Minibinder designs against a Streptomyces peptidoglycan binding-like domain-containing protein

The binder covered a mostly helical, tryptophan-rich face of a peptidoglycan binding-like domain-containing protein from Streptomyces. Aromatic rings lay there alongside polar side chains and a glycine-rich stretch with exposed backbone. All structures and binding effects described here were predicted by computation, and none was measured.

Target sequence, possibly one domain of the protein: MRLLTRTIVTLTAAAGLAAGSLTGASAGFAATAPAAHPAATSRTAVPLATVNLGLNATQAGYVQCWLKANWGYTGRIDGELGTNSWKAFQRNLRTHWGYTGAIDGEVGGGTVSALQRLLRNWGYTGAIDGIAGSGTQAAFKQFAGGCAGWC

Starting binder, 66 residues: DEEVKKLKRKYKRHIRKAMKTLNPAHRKVLRAFLKLIEAGKSLDELHAIMEKLMPIMAKFRKEEQQ

Modelled complex:
């Protein structure tokens, strides 16, 4: 079992500034992990350790039940989708929904893009843009409701 | 493979629990998924089957509550 500990990054800066090439993530055309910078995503709009993407605690708990039953989540059902919840979710997203990033629990643009592909089965009709906007959050609430039977 | 058998038992139990509150037409659809689960040969295949089934079960549950 591998544990991918994300050690990069926090200071990749405020999004949308500085022509992007300073992070060394400018290799978008070299095909080396081109999901280069979720800097266009809403950046740090979400809480630091918990990223519920609009779910309330009950809904997030439902997702955690599903993650525990199916994707190796071993934490508590506490309604707070933290790093361990998101690592488990990233395993699902990598297996079925085209996530190619690290299993690091970080909810960046690649994670959200894969989530949006999953959410197409749950009413999401928007673009796969890596931005957890209102359409993404609404579909995520539908998905959370679908997880409730795992509790 | 013991992990595959264990996941099949978990998934079948989950589906049968959901069926208890559904009408006969919805139960028929879920019985087809029980056959797919039983025929599954790997964890990835079983996960993929359940991934497709979950939105269907959620839709059926909403229809039963209307």
């Amino acid at each position: 079992m591998r544990l991918l500990t994300r050690t990069i990054v926090t200071l990749t800066a405020a999004a949308g500034l500085a022509a992007g090439s300073l992070t060394g993530a400018s290799a978008g055309f070299a095909a080396t992990a081109p999901a280069a910078h979720p800097a266009a995503t809403s950046r740090t709009a979400v809480p630091l350790a918990t990223v519920n993407l609009g779910l309330n605690a009950t809904q997030a708990g439902y997702v955690q039940c599903w993650l525990k039953a199916n994707w190796g989540y071993t934490g508590r059902i506490d309604g707070e989708l933290g790093t361990n919840s998101w690592k488990a979710f990233q395993r699902n997203l990598r297996t079925h929904w085209g996530y190619t990033g690290a299993i690091d629990g970080e909810v960046g643009g690649g994670t959200v893009s894969a989530l949006q592909r999953l959410l197409r089965n749950w009413g999401y009709t928007g673009a796969i843009d890596g931005i957890a906007g209102s359409g993404t959050q609404a579909a995520f609430k539908q998905f959370a409701g679908g997880c409730a039977g795992w509790c | 493979d013991e992990e595959v058998k264990k996941l099949k038992r978990k998934y079948k139990r989950h589906i049968r629990k959901a069926m208890k509150t559904l009408n006969p037409a919805h139960r028929k659809v879920l019985r087809a998924f029980l056959k797919l689960i039983e025929a599954g040969k790997s964890l990835d295949e079983l996960h993929a089957i359940m991934e497709k089934l979950m939105p269907i079960m959620a839709k059926f549950r909403k229809e039963e509550q209307q």

At the start, helix 1 of the binder set K10, Y11 and H14 against target W150, while helix 3 ran across the target from W71 past H96, W97 and W122 to Q142. Each design was made from, and compared with, the best one so far, called the parent sequence.

Design 1. The predicted effect of M50→T on target engagement was a large reduction relative to the parent sequence. Binder M50, in helix 3, had packed against target W150, and with threonine the complex could not be modelled with confidence. Threonine is shorter, more polar and less comfortable in a helix, so it probably could not replace methionine against the ring. M50 stayed.

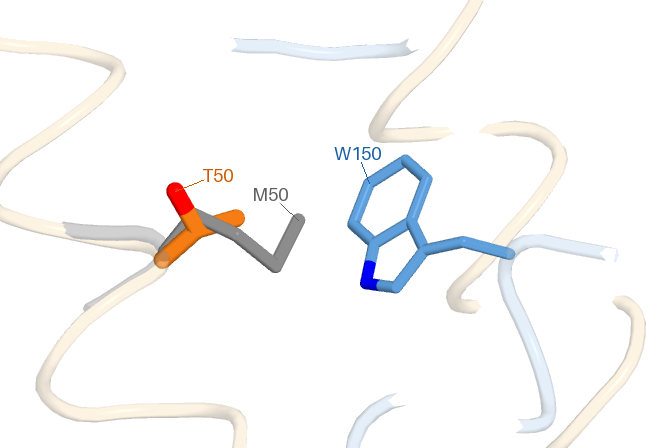
Close-up of M50→T beside target W150, with the old side chain in gray, the new one in orange and target residues in blue. These views use one predicted model apiece and draw its polar contacts as dashes; only those that persist from model to model count as bonds in the text.

Design 2. It seemed that K10→V left predicted affinity about where it was. The helix 1 lysine had hydrogen-bonded to the backbone of target A69 and leaned on target W150. Valine only grazed that ring, although binder M54 now reached it. The lysine's contacts thus appeared replaceable in this setting, but the change was not kept.

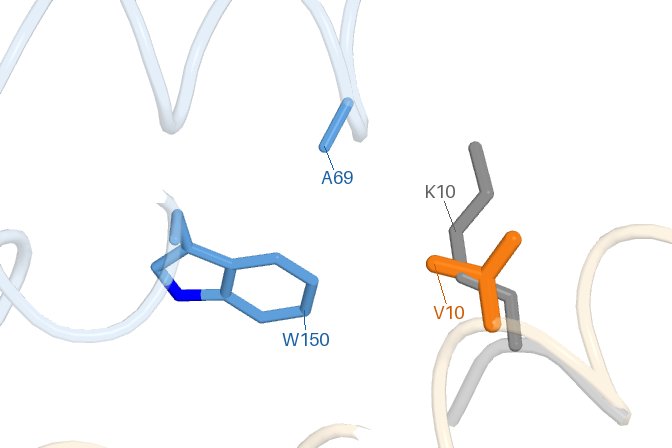
Close-up of K10→V with target A69 and W150.

Design 3. With the parent sequence as the baseline, K10→R and H14→Y together lowered predicted affinity. Arginine kept the backbone hydrogen bond and added packing on target A69, and tyrosine lay on target G149 and W150 as histidine had. Binder M54 also reached W150. These contacts did not explain the decline, and both helix 1 changes were dropped.

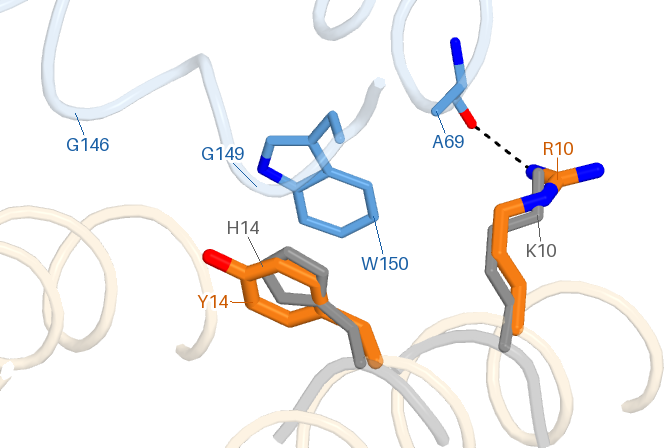
Close-up of K10→R and H14→Y with target A69, G146, G149 and W150.

Design 4. Per the model, H14→Q with E51→F probably lowered affinity by a wide margin. No reliable binding mode emerged. The pair removed the binder ring that had covered target G149 and W150, along with the helix 3 carboxylate that had hydrogen-bonded to target N92 and W97. Either could have been responsible, and neither was kept.

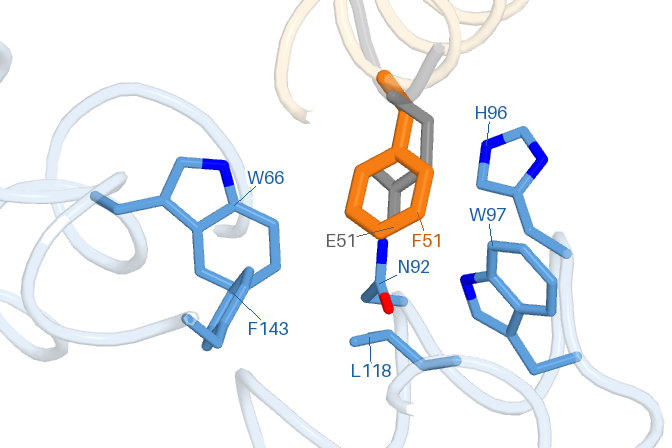
Close-up of E51→F with target W66, N92, H96, W97, L118 and F143.

Design 5. As for E51→K, it left predicted affinity essentially as it was. Lysine still packed on target H96 and W97 but lacked the glutamate's hydrogen bonds. The binder shifted, giving up target N70 and W71 while its H14 and K17 bonded to target W150 and the G149 backbone. Tolerance of a charge reversal suggested that position 51 did not need an acid. The parent sequence stood.

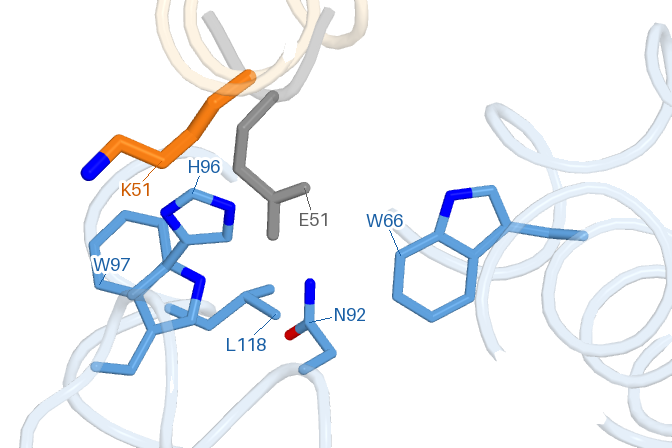
Close-up of E51→K with target W66, N92, H96, W97 and L118.

Design 6. With A58→K on the binder, predicted binding went down. The helix 3 alanine had touched target W122, and lysine extended further, to target Q142, G145 and G146, hydrogen-bonding to Q142. However, the binder moved, its K62 lost its own bond to Q142, and its K10 and E51 stopped packing on target W150 and W97. The new contacts apparently came at the expense of existing ones, and the lysine was discarded.

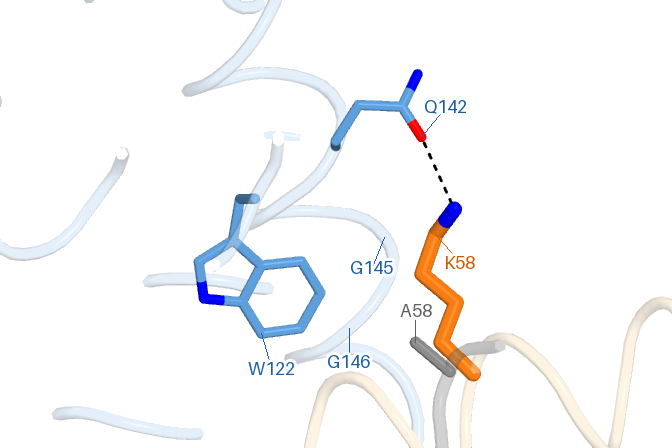
Close-up of A58→K with target W122, Q142, G145 and G146.

Design 7. The modelled effect of A58→V on target engagement was a steep fall. Valine retained target W122 and added G146, while binder E51 ceased to pack on target W97. So small a difference hardly explained the result, though valine branches close to the backbone and may have sat poorly in the helix. Alanine was retained.

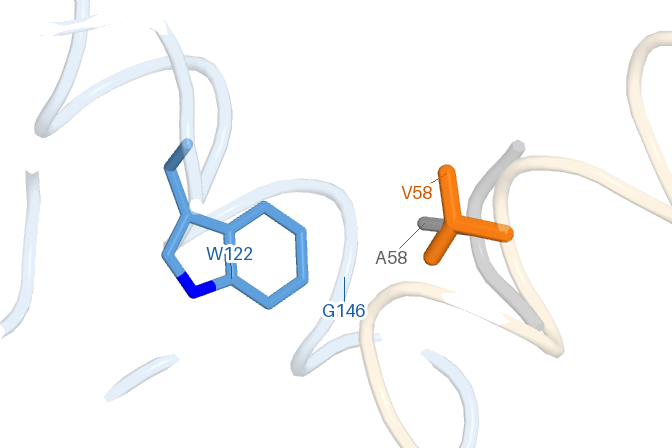
Close-up of A58→V with target W122 and G146.

Design 8. P55→A appeared to leave predicted affinity far lower. Alanine touched target W122 just as the helix 3 proline had, but the binder settled differently. Its M54 gained target F143, while its K10 and E51 lost their packing on target W150 and W97. Although alanine usually suits a helix better than proline, here it seemed to disturb the fit without adding a contact of its own. It was rejected.

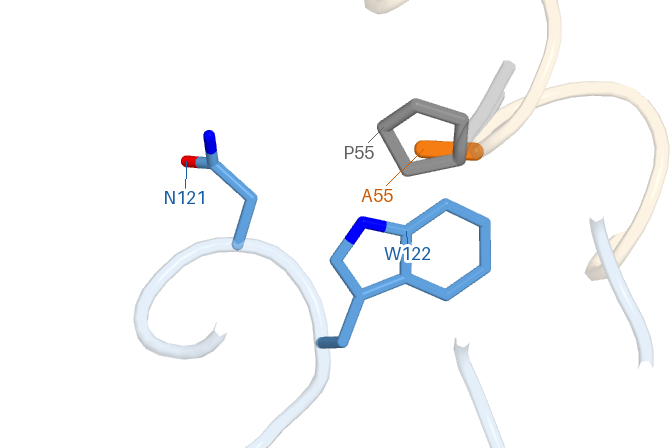
Close-up of P55→A with target N121 and W122.

Design 9. Against the same baseline, P55→N sharply lowered computed affinity. Asparagine reached target N121 as well as W122, but the gain and losses elsewhere repeated those seen with alanine. Touching N121 with a short polar side chain was evidently not enough to compensate, and the proline remained.

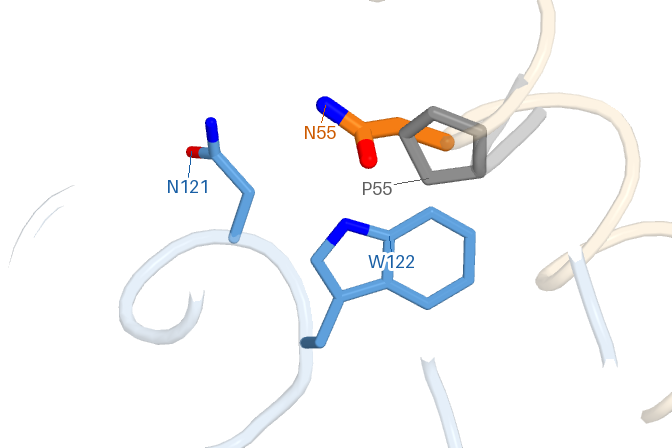
Close-up of P55→N with target N121 and W122, the old binder laid onto the new pose.

Design 10. According to the model, H47→Y with R61→W probably cut affinity severely. In helix 3, H47 had packed on target W71 and R61 had only brushed target G145 and G146. With larger aromatics at both positions, the binder's placement became uncertain. The loss could not be assigned to either change, and the pair was set aside.

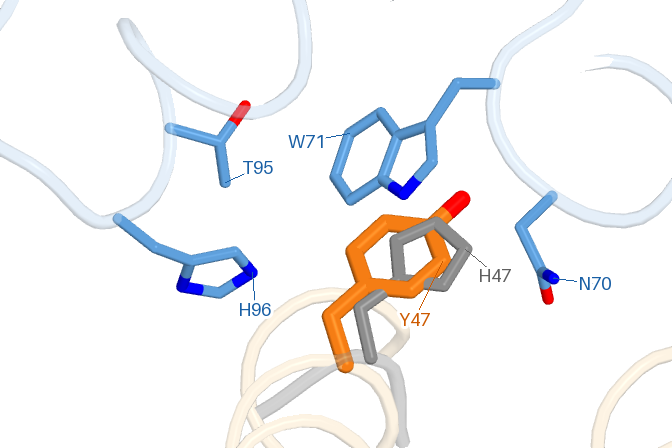
Close-up of H47→Y with target N70, W71, T95 and H96.

Design 11. Regarding P55→S, it weakened predicted affinity. Serine stayed on target W122, but the binder shifted and again lost the packing of its K10 on target W150 and its E51 on target W97. Binder M54 picked up both target F143 and W150, which may be why the drop was milder than with alanine or asparagine. Serine was not adopted.

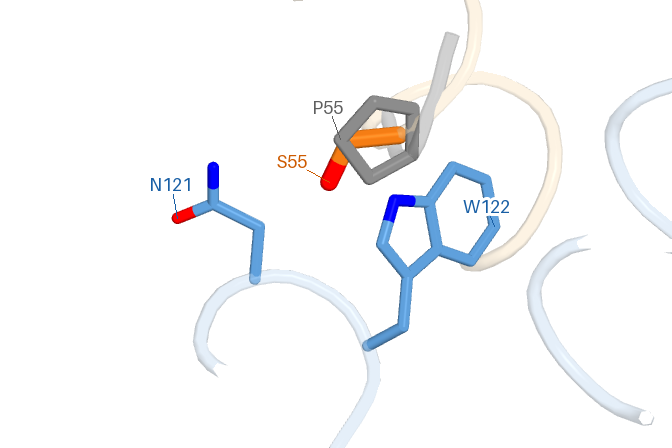
Close-up of P55→S with target N121 and W122.

Design 12. With P55→R on the binder, predicted binding went up. Arginine packed on target N121 and W122, and in the shifted complex binder H47 and E51 hydrogen-bonded to target H96 and N121, respectively. Helix 1 gave up the contact of K10 with target W150 and those of Y11 with target N70. Unlike the shorter replacements, arginine preserved the packing of E51 on target W97, and its long side chain plausibly allowed helix 3 a better seat. This became the parent sequence.

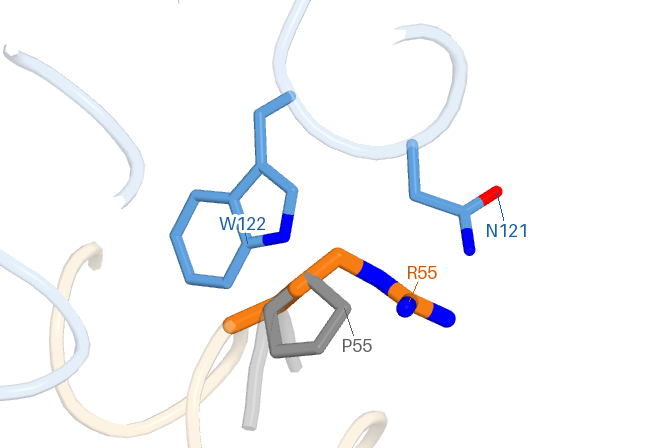
Close-up of P55→R with target N121 and W122.

Design 13. The computed effect of K10→V with A48→G was a large reduction in target engagement, with no dependable model of the complex. Valine could not supply the side-chain hydrogen bond to the backbone of target A69, while binder A48 had made no lasting target contact. Glycine may have loosened helix 3, given that valine alone was tolerated earlier, but that was in a different parent sequence. Both were dropped.

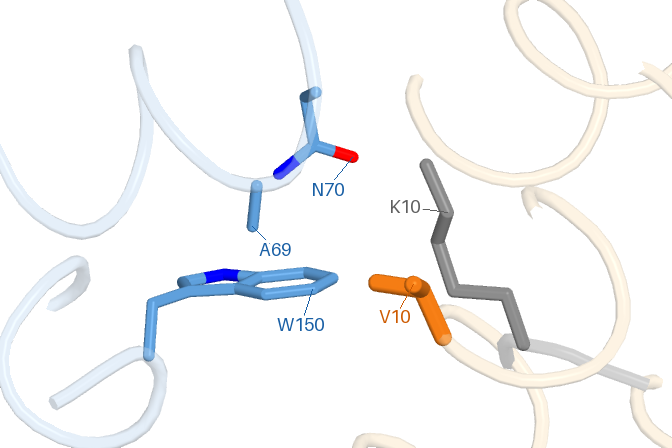
Close-up of K10→V with target A69, N70 and W150.

Design 14. It seemed that E51→W left predicted affinity lower. Tryptophan kept target W97 and added packing on target L118, N121 and F143, but lost the glutamate's hydrogen bond to N121. Broader contact did not pay off, perhaps because the large, rigid ring fitted awkwardly among these residues. The parent sequence was unchanged.

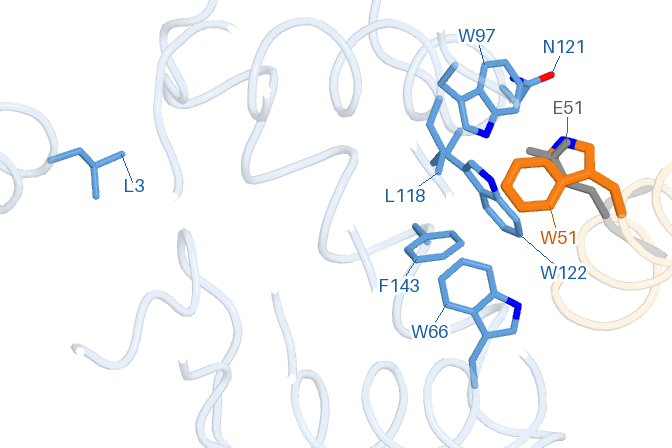
Close-up of E51→W with target residues including W97, L118, N121 and F143.

Design 15. Taking the parent sequence as the baseline, E51→M raised predicted affinity. Methionine exchanged the glutamate's contacts for packing on target W66, W122 and F143. As the binder shifted, its D44 hydrogen-bonded to target H96, and its H47 left target W71 and its bond with H96 to bond with W97. A flexible, nonpolar side chain probably suited this aromatic cluster better than a charged or bulky one, so the lost bond to target N121 was affordable. M51 was carried forward with R55.

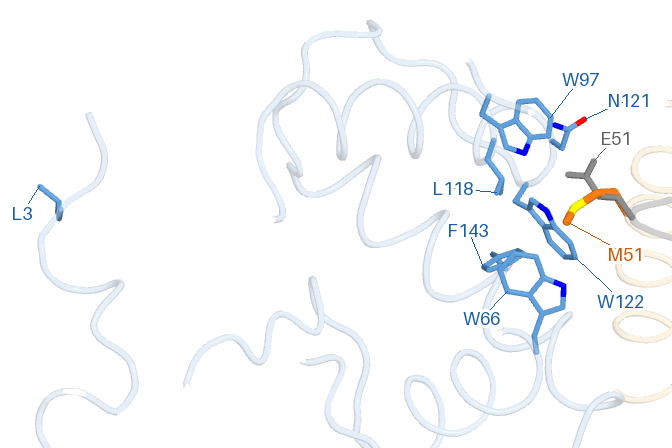
Close-up of E51→M with target residues including W66, W97, N121, W122 and F143.

Design 16. Per the model, D44→R with R61→T probably lowered affinity. The changes removed hydrogen bonds toward opposite ends of helix 3, from D44 to target H96 and from R61 to the backbone of target G145. Binder H47 also left target W97, and M51 left target F143. A new bond from binder K17 to the target C151 backbone apparently did not make up for this, and neither change was kept.

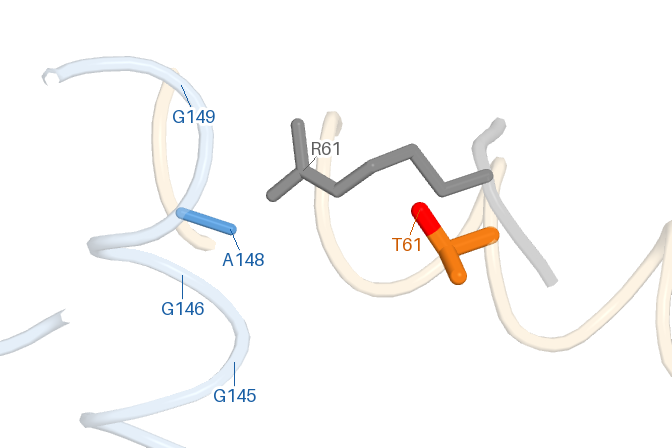
Close-up of R61→T with target G145, G146, A148 and G149.

Design 17. As for R55→M with R61→D, the pair greatly weakened predicted affinity. Methionine packed on target N121 and W122, but aspartate, which cannot donate a hydrogen bond as arginine does, lost the target G145 backbone. The binder moved, and its D44 and H47 lost their bonds to target H96 and W97. The effects of removing each arginine could not be separated, and both arginines stayed.

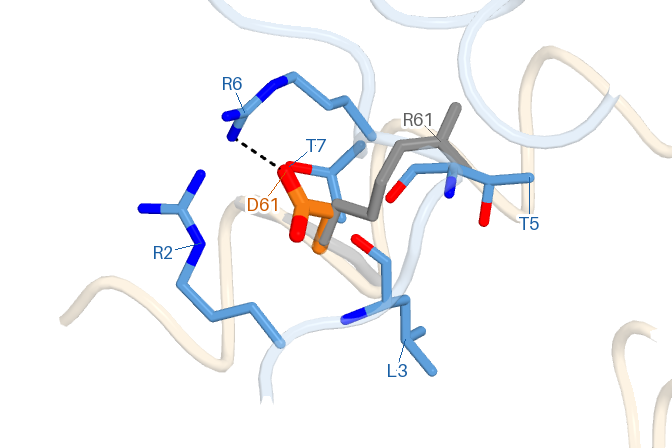
Close-up of R61→D with target R2, L3, T5, R6 and T7, the old binder laid onto the new pose.

Design 18. With H47→Y and A58→L on the binder, predicted binding rose. Tyrosine kept the histidine's contacts with target H96 and W97, added packing on target W71 and N92, and hydrogen-bonded to both N92 and W97. Leucine packed on target W122, Q142 and G145, where alanine had by then only skimmed G145 and G146. Binder M54 also gained target W150. Tyrosine's ring and hydroxyl seemed to match a mixed aromatic and polar site, while leucine offered reach without lysine's charge or valine's early branching. Neither was tried alone, so the credit was shared, and both entered the parent sequence.

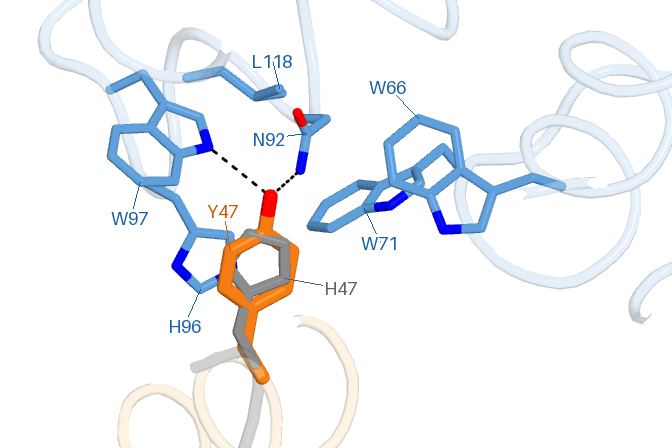
Close-up of H47→Y with target W66, W71, N92, H96, W97 and L118.

Design 19. The predicted effect of K10→R with M51→I left target engagement comparable to the parent sequence. Arginine preserved the hydrogen bond to the target A69 backbone. Isoleucine traded target W66 and F143 for N121, and binder R55 gained packing and a backbone hydrogen bond at that same asparagine. These gains and losses may have balanced, and the changes were not kept.

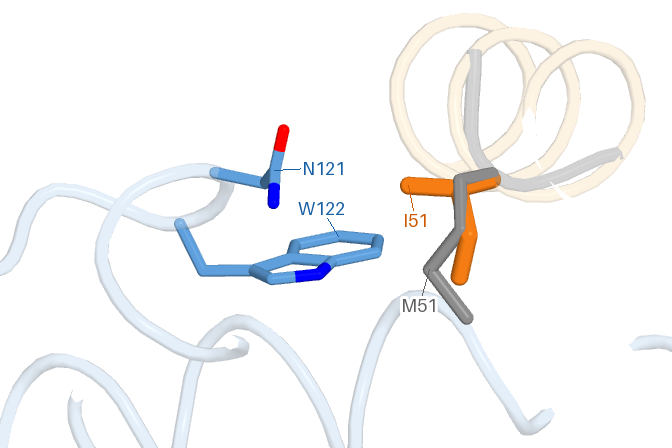
Close-up of M51→I with target N121 and W122, the old binder laid onto the new pose.

The best overall was design 18, which carried H47→Y, E51→M, P55→R and A58→L. It was predicted to bind far better than the starting binder, with a confidently modelled interface.

Final binder: DEEVKKLKRKYKRHIRKAMKTLNPAHRKVLRAFLKLIEAGKSLDELYAIMMKLMRIMLKFRKEEQQ

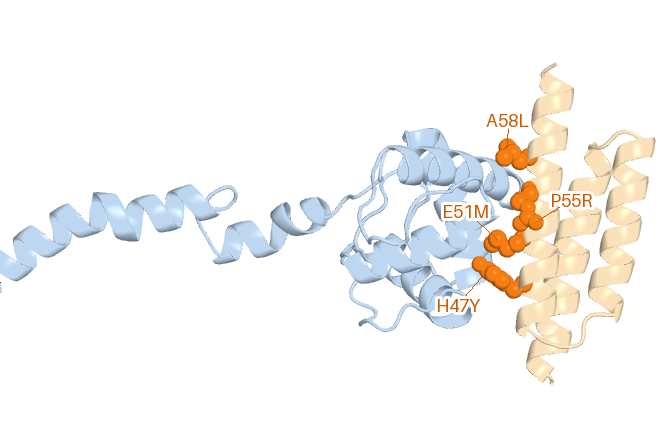
The whole final complex, with the target in pale blue, the binder in pale orange and side chains that differ from the start as orange spheres.

For this target, the predictions favored a helix that laid flexible, nonpolar side chains on the aromatic residues. Binder M50 lay on target W150, M51 on W66 and F143, and M54 between W66, W122 and W150. They also favored arginine at binder position 55 against target W122 and, as a pair, tyrosine at 47 by target N92 and W97 with leucine at 58 by target W122 and Q142. From helix 1, Y11 and H14 added rings against target W150. Hydrogen bonds lined the edges, from binder D44 to target H96, K62 to target Q142, and K10 and R61 to the backbone of target A69 and G145, although the K10 bond looked dispensable in the starting binder.

The predictions disfavored threonine at binder position 50, tryptophan at 51, alanine, serine or asparagine at 55, and lysine or valine at 58. Every design that replaced H14 or R61 also fared worse, though always with a second change present. Extra contacts at one position were not enough, and the changes predicted to help were those that also added contacts elsewhere along helix 3.